# Side-chain preferences of a nanobody against a Marinitoga response regulator

The target is a Marinitoga response regulator containing a CheY-like receiver domain and an AraC-type DNA-binding domain.

Target sequence: MPVTVLVVDDSKFDRIILKDMLENLGYMVVGEAENGKEAVKEYFKTMPDIVLMNLMMPVMNGIEAMTFILENDPSANIIVTSSSSEKKYVTEAIKNGAKDFLVIPIKEKKLIEAIENILSAK

Starting nanobody, numbered sequentially along the chain: EVQLVESGGGTVQPGGSLRLSCEVSGTSFSNFLRGWDRQAPGKQRELVATIFSNGTILYADSVKGRFAISRDKDKNTVYLEMNNLKPEDTAVYYCDVFLISRGSPQYYDSWGQGTQVTVSS

Predicted starting complex, target first:
Amino acid sequence: MPVTVLVVDDSKFDRIILKDMLENLGYMVVGEAENGKEAVKEYFKTMPDIVLMNLMMPVMNGIEAMTFILENDPSANIIVTSSSSEKKYVTEAIKNGAKDFLVIPIKEKKLIEAIENILSAK
Amino acid sequence: EVQLVESGGGTVQPGGSLRLSCEVSGTSFSNFLRGWDRQAPGKQRELVATIFSNGTILYADSVKGRFAISRDKDKNTVYLEMNNLKPEDTAVYYCDVFLISRGSPQYYDSWGQGTQVTVSS
């Protein structure tokens, strides 16, 4: 079974780019969401191996969504994505349980490394 | 056999108040989120308010400060207090339900039949 990924980002353009990259690398995108509420629903509907969760979204941000998901499934593997690498955002993501943090635009090599590190650590 | 019962809609003048309620029964699934969406004629359905099982609450910007979502102690009924109603709040309001079974991939994700809210001068 290929590694399954849920892509969460309020930017349709960024979701298209990331989905294409993931699929070309052999990952299976099993769902998409454009805000934190939809991300929570899609997570529990699809139970993905990996979540790529944009930090800043309207309605419900990535930290709020990640917090709810992890409270109800502590095994969730969430990689936070953001256009900003400022220390406060990275620190907040890790404090709230993110497994890794990737800066947009996401580089293919960095994406592979993040996913493989998470799955090999089991 | 999940059953949704929405009530509390009606017609009010601008500035008026209504309280919507939505009761969910017939299930052993856990409530993950409950809330309200609305759809005005010719418009897309939009989020109004959502309450998560951990107490997190979301509101649409257009209703913040005017609407308040809550639930009873038994968590089988969710309420929407709508104050200072405006003509643009006129819509069919749908109870929004997402339930899951812990330890299994089973879920229930649905909307009710809807209740009409009309705000007219």
């Amino acid at each position: 079974m290929p590694v399954t990924v849920l892509v969460v980002d309020d930017s349709k353009f960024d979701r298209i780019i990331l989905k294409d990259m993931l699929e070309n690398l052999g990952y299976m995108v099993v769902g998409e969401a454009e805000n934190g509420k939809e991300a929570v629903k899609e997570y529990f509907k699809t139970m993905p191996d990996i979540v790529l969760m944009n930090l800043m979204m309207p309605v419900m941000n990535g930290i709020e969504a990640m917090t709810f998901i992890l409270e109800n499934d502590p095994s969730a593997n969430i990689i936070v994505t953001s256009s900003s690498s400022e220390k406060k955002y990275v620190t907040e993501a890790i404090k709230n349980g993110a497994k890794d943090f990737l800066v947009i635009p996401i580089k293919e090599k960095k994406l592979i490394e993040a996913i493989e590190n998470i799955l090999s650590a089991k | 056999e999940v059953q949704l019962v929405e009530s509390g809609g009606g017609t009010v003048q601008p500035g008026g108040s209504l309280r919507l309620s939505c009761e969910v029964s017939g299930t052993s699934f856990s409530n993950f989120l409950r809330g309200w969406d609305r759809q005005a004629p010719g418009k897309q359905r939009e989020l109004v308010a959502t309450i998560f099982s951990n107490g997190t609450i979301l509101y649409a910007d257009s209703v913040k400060g005017r609407f308040a979502i809550s639930r009873d102690k038994d968590k089988n009924t969710v309420y929407l207090e709508m104050n200072n109603l405006k003509p643009e709040d006129t819509a069919v309001y749908y109870c929004d339900v997402f339930l899951i079974s812990r330890g299994s991939p089973q879920y229930y994700d649905s909307w009710g039949q809807g209740t009409q809210v009309t705000v007219s001068s």

All structures and binding outcomes here are predictions from a modelled interface, not measurements.

## CDR2 and the CDR3 contacts with target lysines

T56->Y + D96->E + P105->L improves predicted binding. In CDR2, T56 has no steady partner, whereas Y56 lies against target M60 and E64 and hydrogen-bonds to the latter. In CDR3, E96 retains the aspartate's salt bridges to target K37 and K41, and position 105 makes no lasting contact in either model. The added ring is a plausible source of the gain, although its effect is not isolated. This mutant becomes the parent sequence.

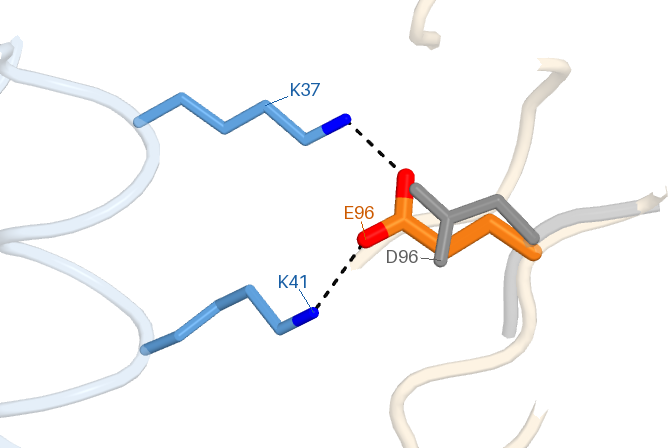
D96->E beside target K37 and K41, with the old side chain gray, the new one orange and target residues blue. Dashes in these pictures mark polar contacts in a single prediction; the text follows the consensus of the predictions, so the two can differ.

In this model, Y56->S + D109->Y appears to leave the nanobody far worse at binding. The mutant cannot be placed reliably, so only the parent's contacts guide interpretation. Serine removes the ring that meets target M60 and E64, while tyrosine removes the CDR3 charge that pairs with target K41 and K45. Either loss could matter, and the parent sequence is kept.

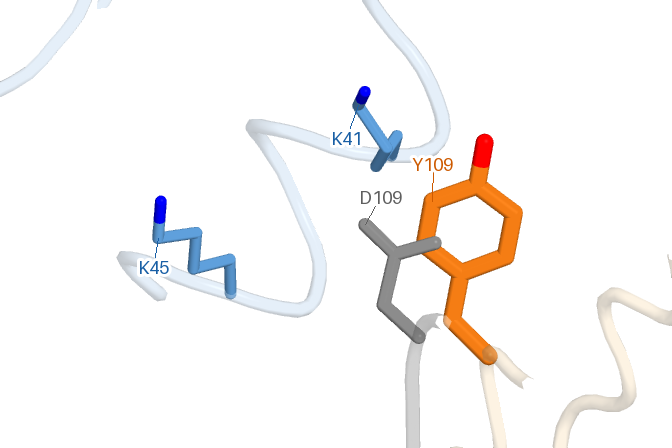
D109->Y beside target K41 and K45.

After S53->M + F98->W, the nanobody likely binds much more loosely, and no dependable complex emerges. S53 in CDR2 only grazes target F68, but F98 in CDR3 rests against target K41, F44 and K45. Tryptophan may be too bulky there, or methionine may crowd CDR2. Neither is retained.

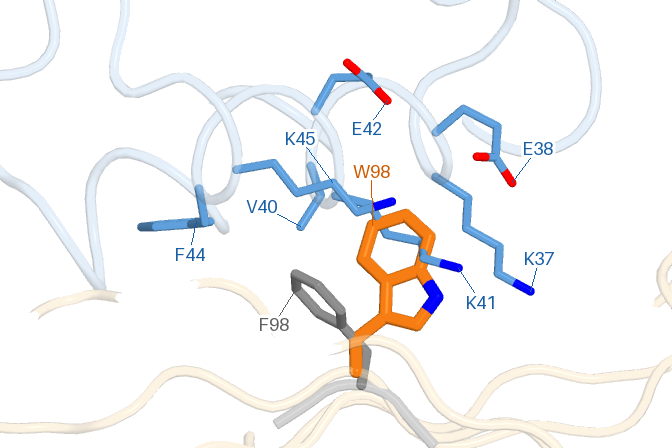
F98->W overlaid on the parent's pose, among target residues including K41, F44 and K45.

The predicted interaction of the F98->Q + R102->S mutant loses much of its strength against the parent sequence, which stays in place. Its binding mode is uncertain. Polar glutamine is probably a poor substitute for a ring lying against target F44 and the hydrocarbon stems of two lysines. Serine also replaces the CDR3 arginine that hydrogen-bonds to target N72.

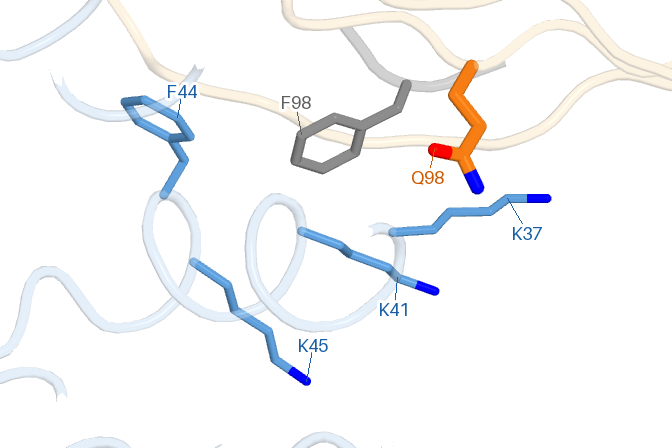
F98->Q beside target K37, K41, F44 and K45.

## CDR1 and CDR2 along target M60 to N72

F32->W + Y56->F strengthens binding in the model. F56 gives up the hydrogen bond to target E64 but packs against target M60, E64 and T67, suggesting that the hydroxyl is dispensable. In CDR1, F32 contacts target F44, F68 and N72, whereas W32 merely brushes F68. Elsewhere, binder N31 gains contact with target N72 and binder I100 with target F68, while binder R102 loses its hydrogen bond. These mixed changes do not clearly explain the gain. Both mutations enter the parent sequence.

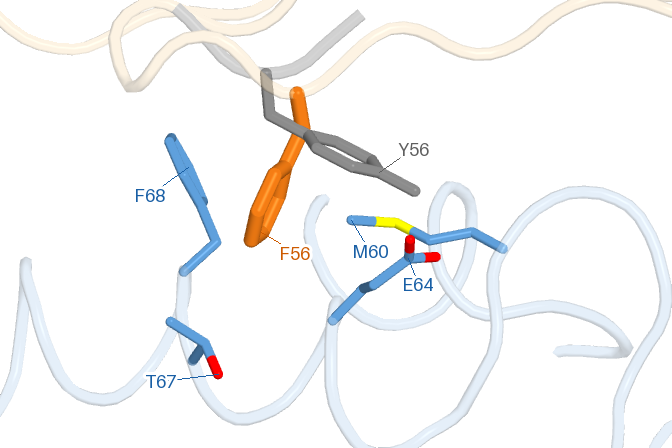
Y56->F beside target M60, E64, T67 and F68.

N31->S + R102->K appears to leave the modelled nanobody better at binding, and the pair is carried forward. S31 in CDR1 keeps a hydrogen bond to target N72 without the asparagine's packing, and neither residue at binder position 102 holds a steady contact. A smaller polar group may fit more easily, but no new interaction accounts for the result.

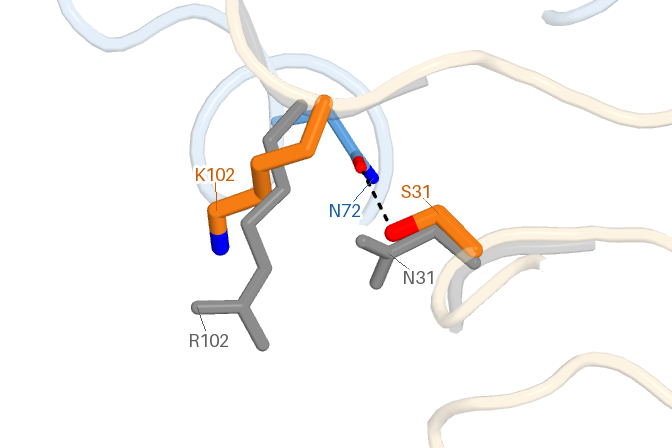
N31->S + R102->K, shown with target N72.

With L33->N + F56->L + L58->V, the nanobody is expected to bind more loosely, so the parent sequence stands. Position 33 in CDR1 leaves target K37 and K41 for F68. In CDR2, L56 retains target E64 but loses M60 and T67, and V58 retains target V59 and M60 but loses K37. Some packing appears elsewhere, yet the salt bridge from binder framework D37 to target K37 disappears, as does the binder's S31 hydrogen bond. Reduced hydrophobic coverage by the three new side chains may explain the decline.

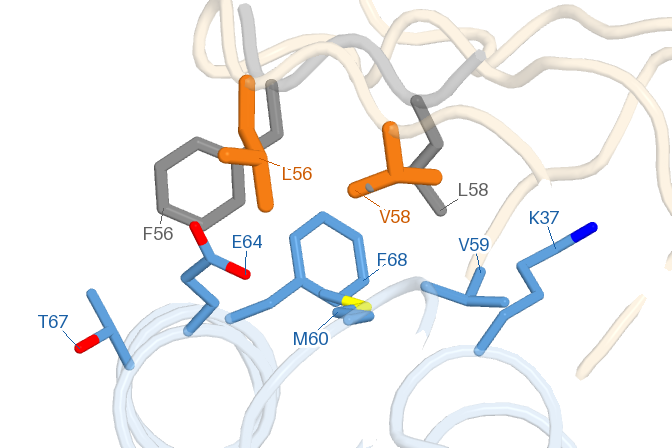
F56->L + L58->V among target residues including K37, V59, M60, E64 and T67.

The computed interaction of the L33->D + N54->Y mutant is far weaker than that of the parent sequence, and it yields no trustworthy pose. Aspartate might seem suited to target K37 and K41, but it offers little of the nonpolar surface that L33 lays against them. Tyrosine replaces a compact CDR2 amide that touches target F68 and hydrogen-bonds to target E71, and may not fit. Both are discarded.

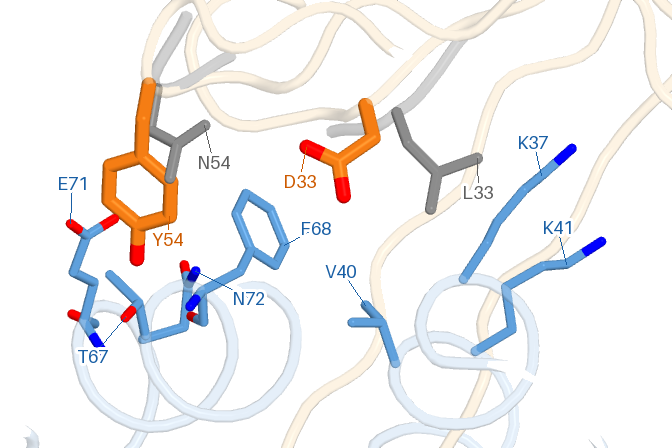
L33->D + N54->Y overlaid on the parent's pose, with target residues including K37, K41, F68 and E71.

S31->L + F52->G greatly weakens predicted binding and is not adopted. No reliable structure is available, but glycine deletes a CDR2 ring that spans target K37, V40, M60 and F68, probably leaving a cavity and a more flexible loop. Leucine, meanwhile, has no side-chain group able to hydrogen-bond to target N72.

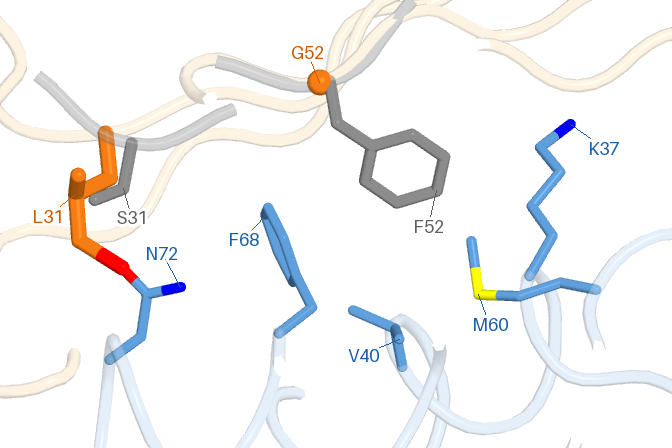
S31->L + F52->G beside target K37, V40, M60, F68 and N72.

In the model, S31->G + N54->R appears to make the nanobody a far poorer binder. G31 still bonds to target N72, using its backbone. R54 trades the hydrogen bond to target E71 for salt bridges with E64 and E71, and lies against target T67 and F68. However, binder F52 loses target V40, and binder F56 loses target T67. Arginine may disturb the neighbouring rings more than its salt bridges repay, though the contacts hardly explain so large a fall. The parent sequence is unchanged.

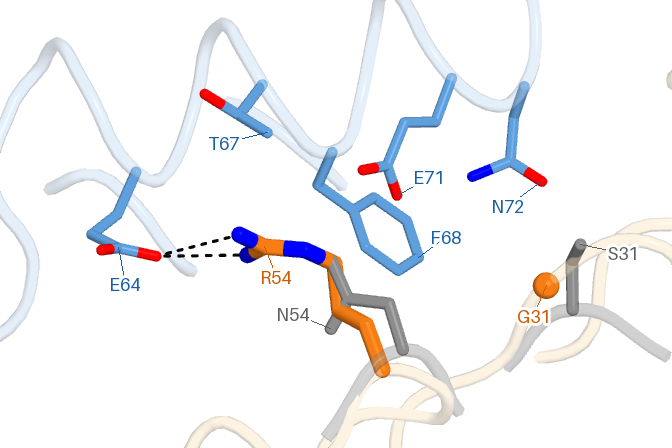
S31->G + N54->R beside target E64, T67, F68, E71 and N72.

## The aromatic contacts around target V40 and F44

After F52->W + N54->M + I100->L, binding is predicted to be much looser, and the mutant is set aside. W52 exchanges target M60 for A65, M54 adds target T67 but lacks the bond to E71, and L100 in CDR3 keeps target F44 while shifting from F68 to N72. Binder T50 also loses its hold on target K37, and binder L33 on target K41. The new hydrophobic contacts seem not to make up for the original fit and hydrogen bonds.

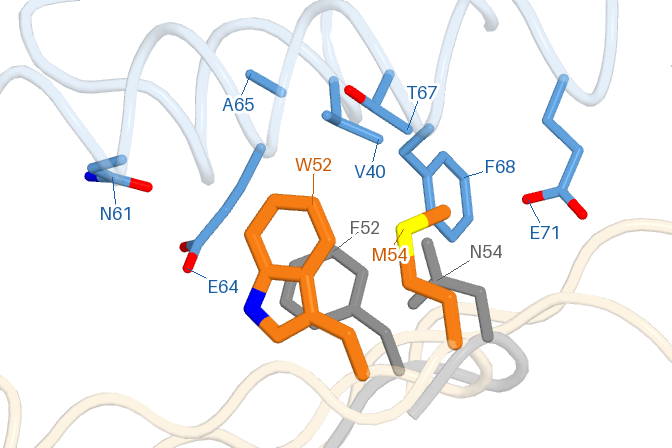
F52->W + N54->M among target residues including V40, A65, T67, F68 and E71.

The modelled interaction of the F52->V + F98->W mutant loses considerable strength against the parent sequence, which is retained. Its placement is unresolved. Valine is probably too short to bridge target K37, V40, M60 and F68, while tryptophan may again crowd target K41, F44 and K45.

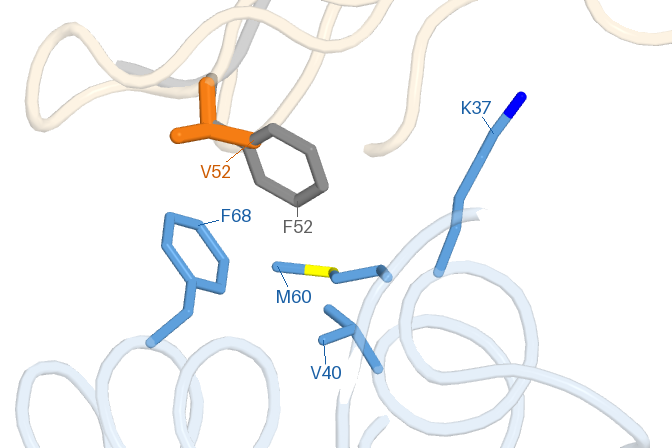
F52->V overlaid on the parent's pose, beside target K37, V40, M60 and F68.

L33->V + F98->Y sharply weakens computed binding and is rejected. V33 moves from target K37 and K41 to F68, and Y98 keeps target K41 but loses F44 and K45. The salt bridge from binder D109 to target K45 also breaks. Even conservative mutations, taken together, can apparently unsettle both packing and charge pairing along this helix.

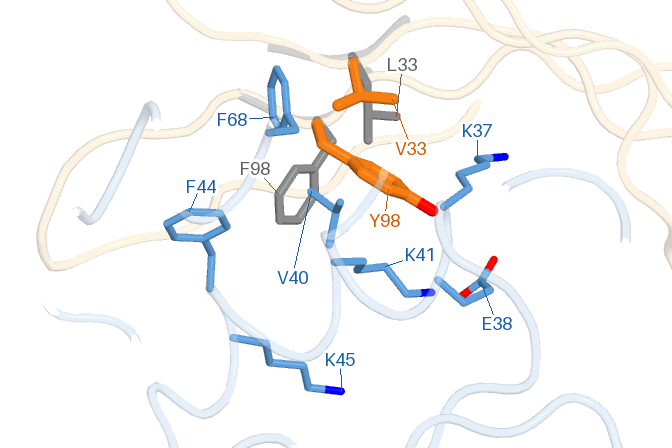
L33->V + F98->Y among target residues including K37, K41, F44, K45 and F68.

F52->Y + D109->Q appears, in this model, to leave the nanobody much worse at binding, with no well-defined complex. Tyrosine may force a hydroxyl into the nonpolar patch of target V40, M60 and F68, and neutral glutamine cannot reproduce the salt bridges to target K41 and K45. Neither is kept.

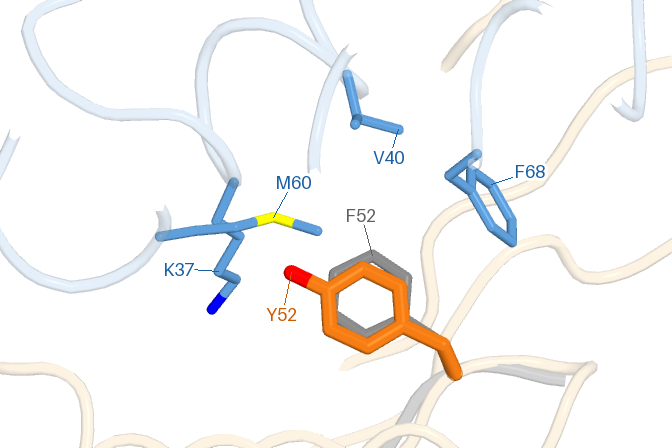
F52->Y overlaid on the parent's pose, beside target K37, V40, M60 and F68.

## The contacts at target V59 and K45

After L58->G + Y107->I, the nanobody is predicted to bind about as before. G58 loses target K37 and only skims V59 and M60, while I107 in CDR3 keeps target K45 and adds F44. Binder L33, L47 and E96 gain packing, and binder T50 loses its hydrogen bond. Either the leucine contributes little or the gains offset its removal. The parent sequence is not replaced.

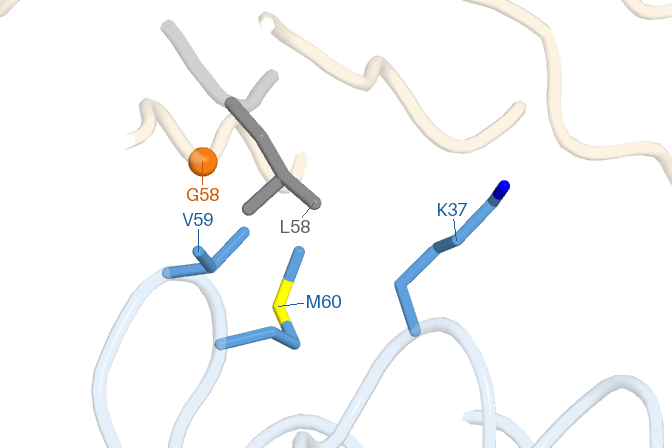
L58->G beside target K37, V59 and M60.

## The interface as a whole

The best design carries N31->S + F32->W + T56->F + D96->E + R102->K + P105->L. It is predicted to bind far better than the starting nanobody, through a confidently modelled interface.

Final sequence: EVQLVESGGGTVQPGGSLRLSCEVSGTSFSSWLRGWDRQAPGKQRELVATIFSNGFILYADSVKGRFAISRDKDKNTVYLEMNNLKPEDTAVYYCEVFLISKGSLQYYDSWGQGTQVTVSS

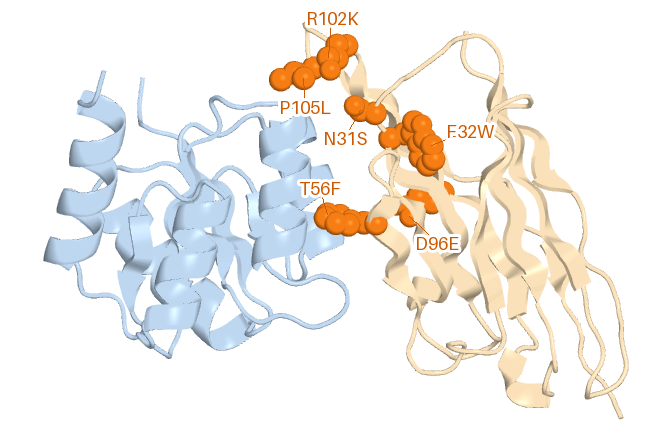
The final complex, with the target pale blue, the binder pale orange and side chains that differ from the start as orange spheres.

The predictions favor a binder that meets target K37, K41 and K45 with both charge and nonpolar surface. Binder D37, E96 and D109 supply salt bridges and T50 a hydrogen bond, while L33 and F98 pack along the lysines. Binder F52 covers target V40, M60 and F68. Target F44 is met by binder F98, I100 and, in the final model, L105. Along target E64 to N72, the favored binder has an aromatic ring at 56, asparagine at 54 and a small polar residue at 31. Positions 58 and 107 seem more tolerant, at least when changed together.

The predictions argue against resizing the phenylalanines at binder positions 52 and 98 or making them more polar, shortening L33 or replacing it with a polar residue, enlarging N54, and neutralizing D109. Because every mutant combines several changes, each of these preferences remains an inference about the individual position.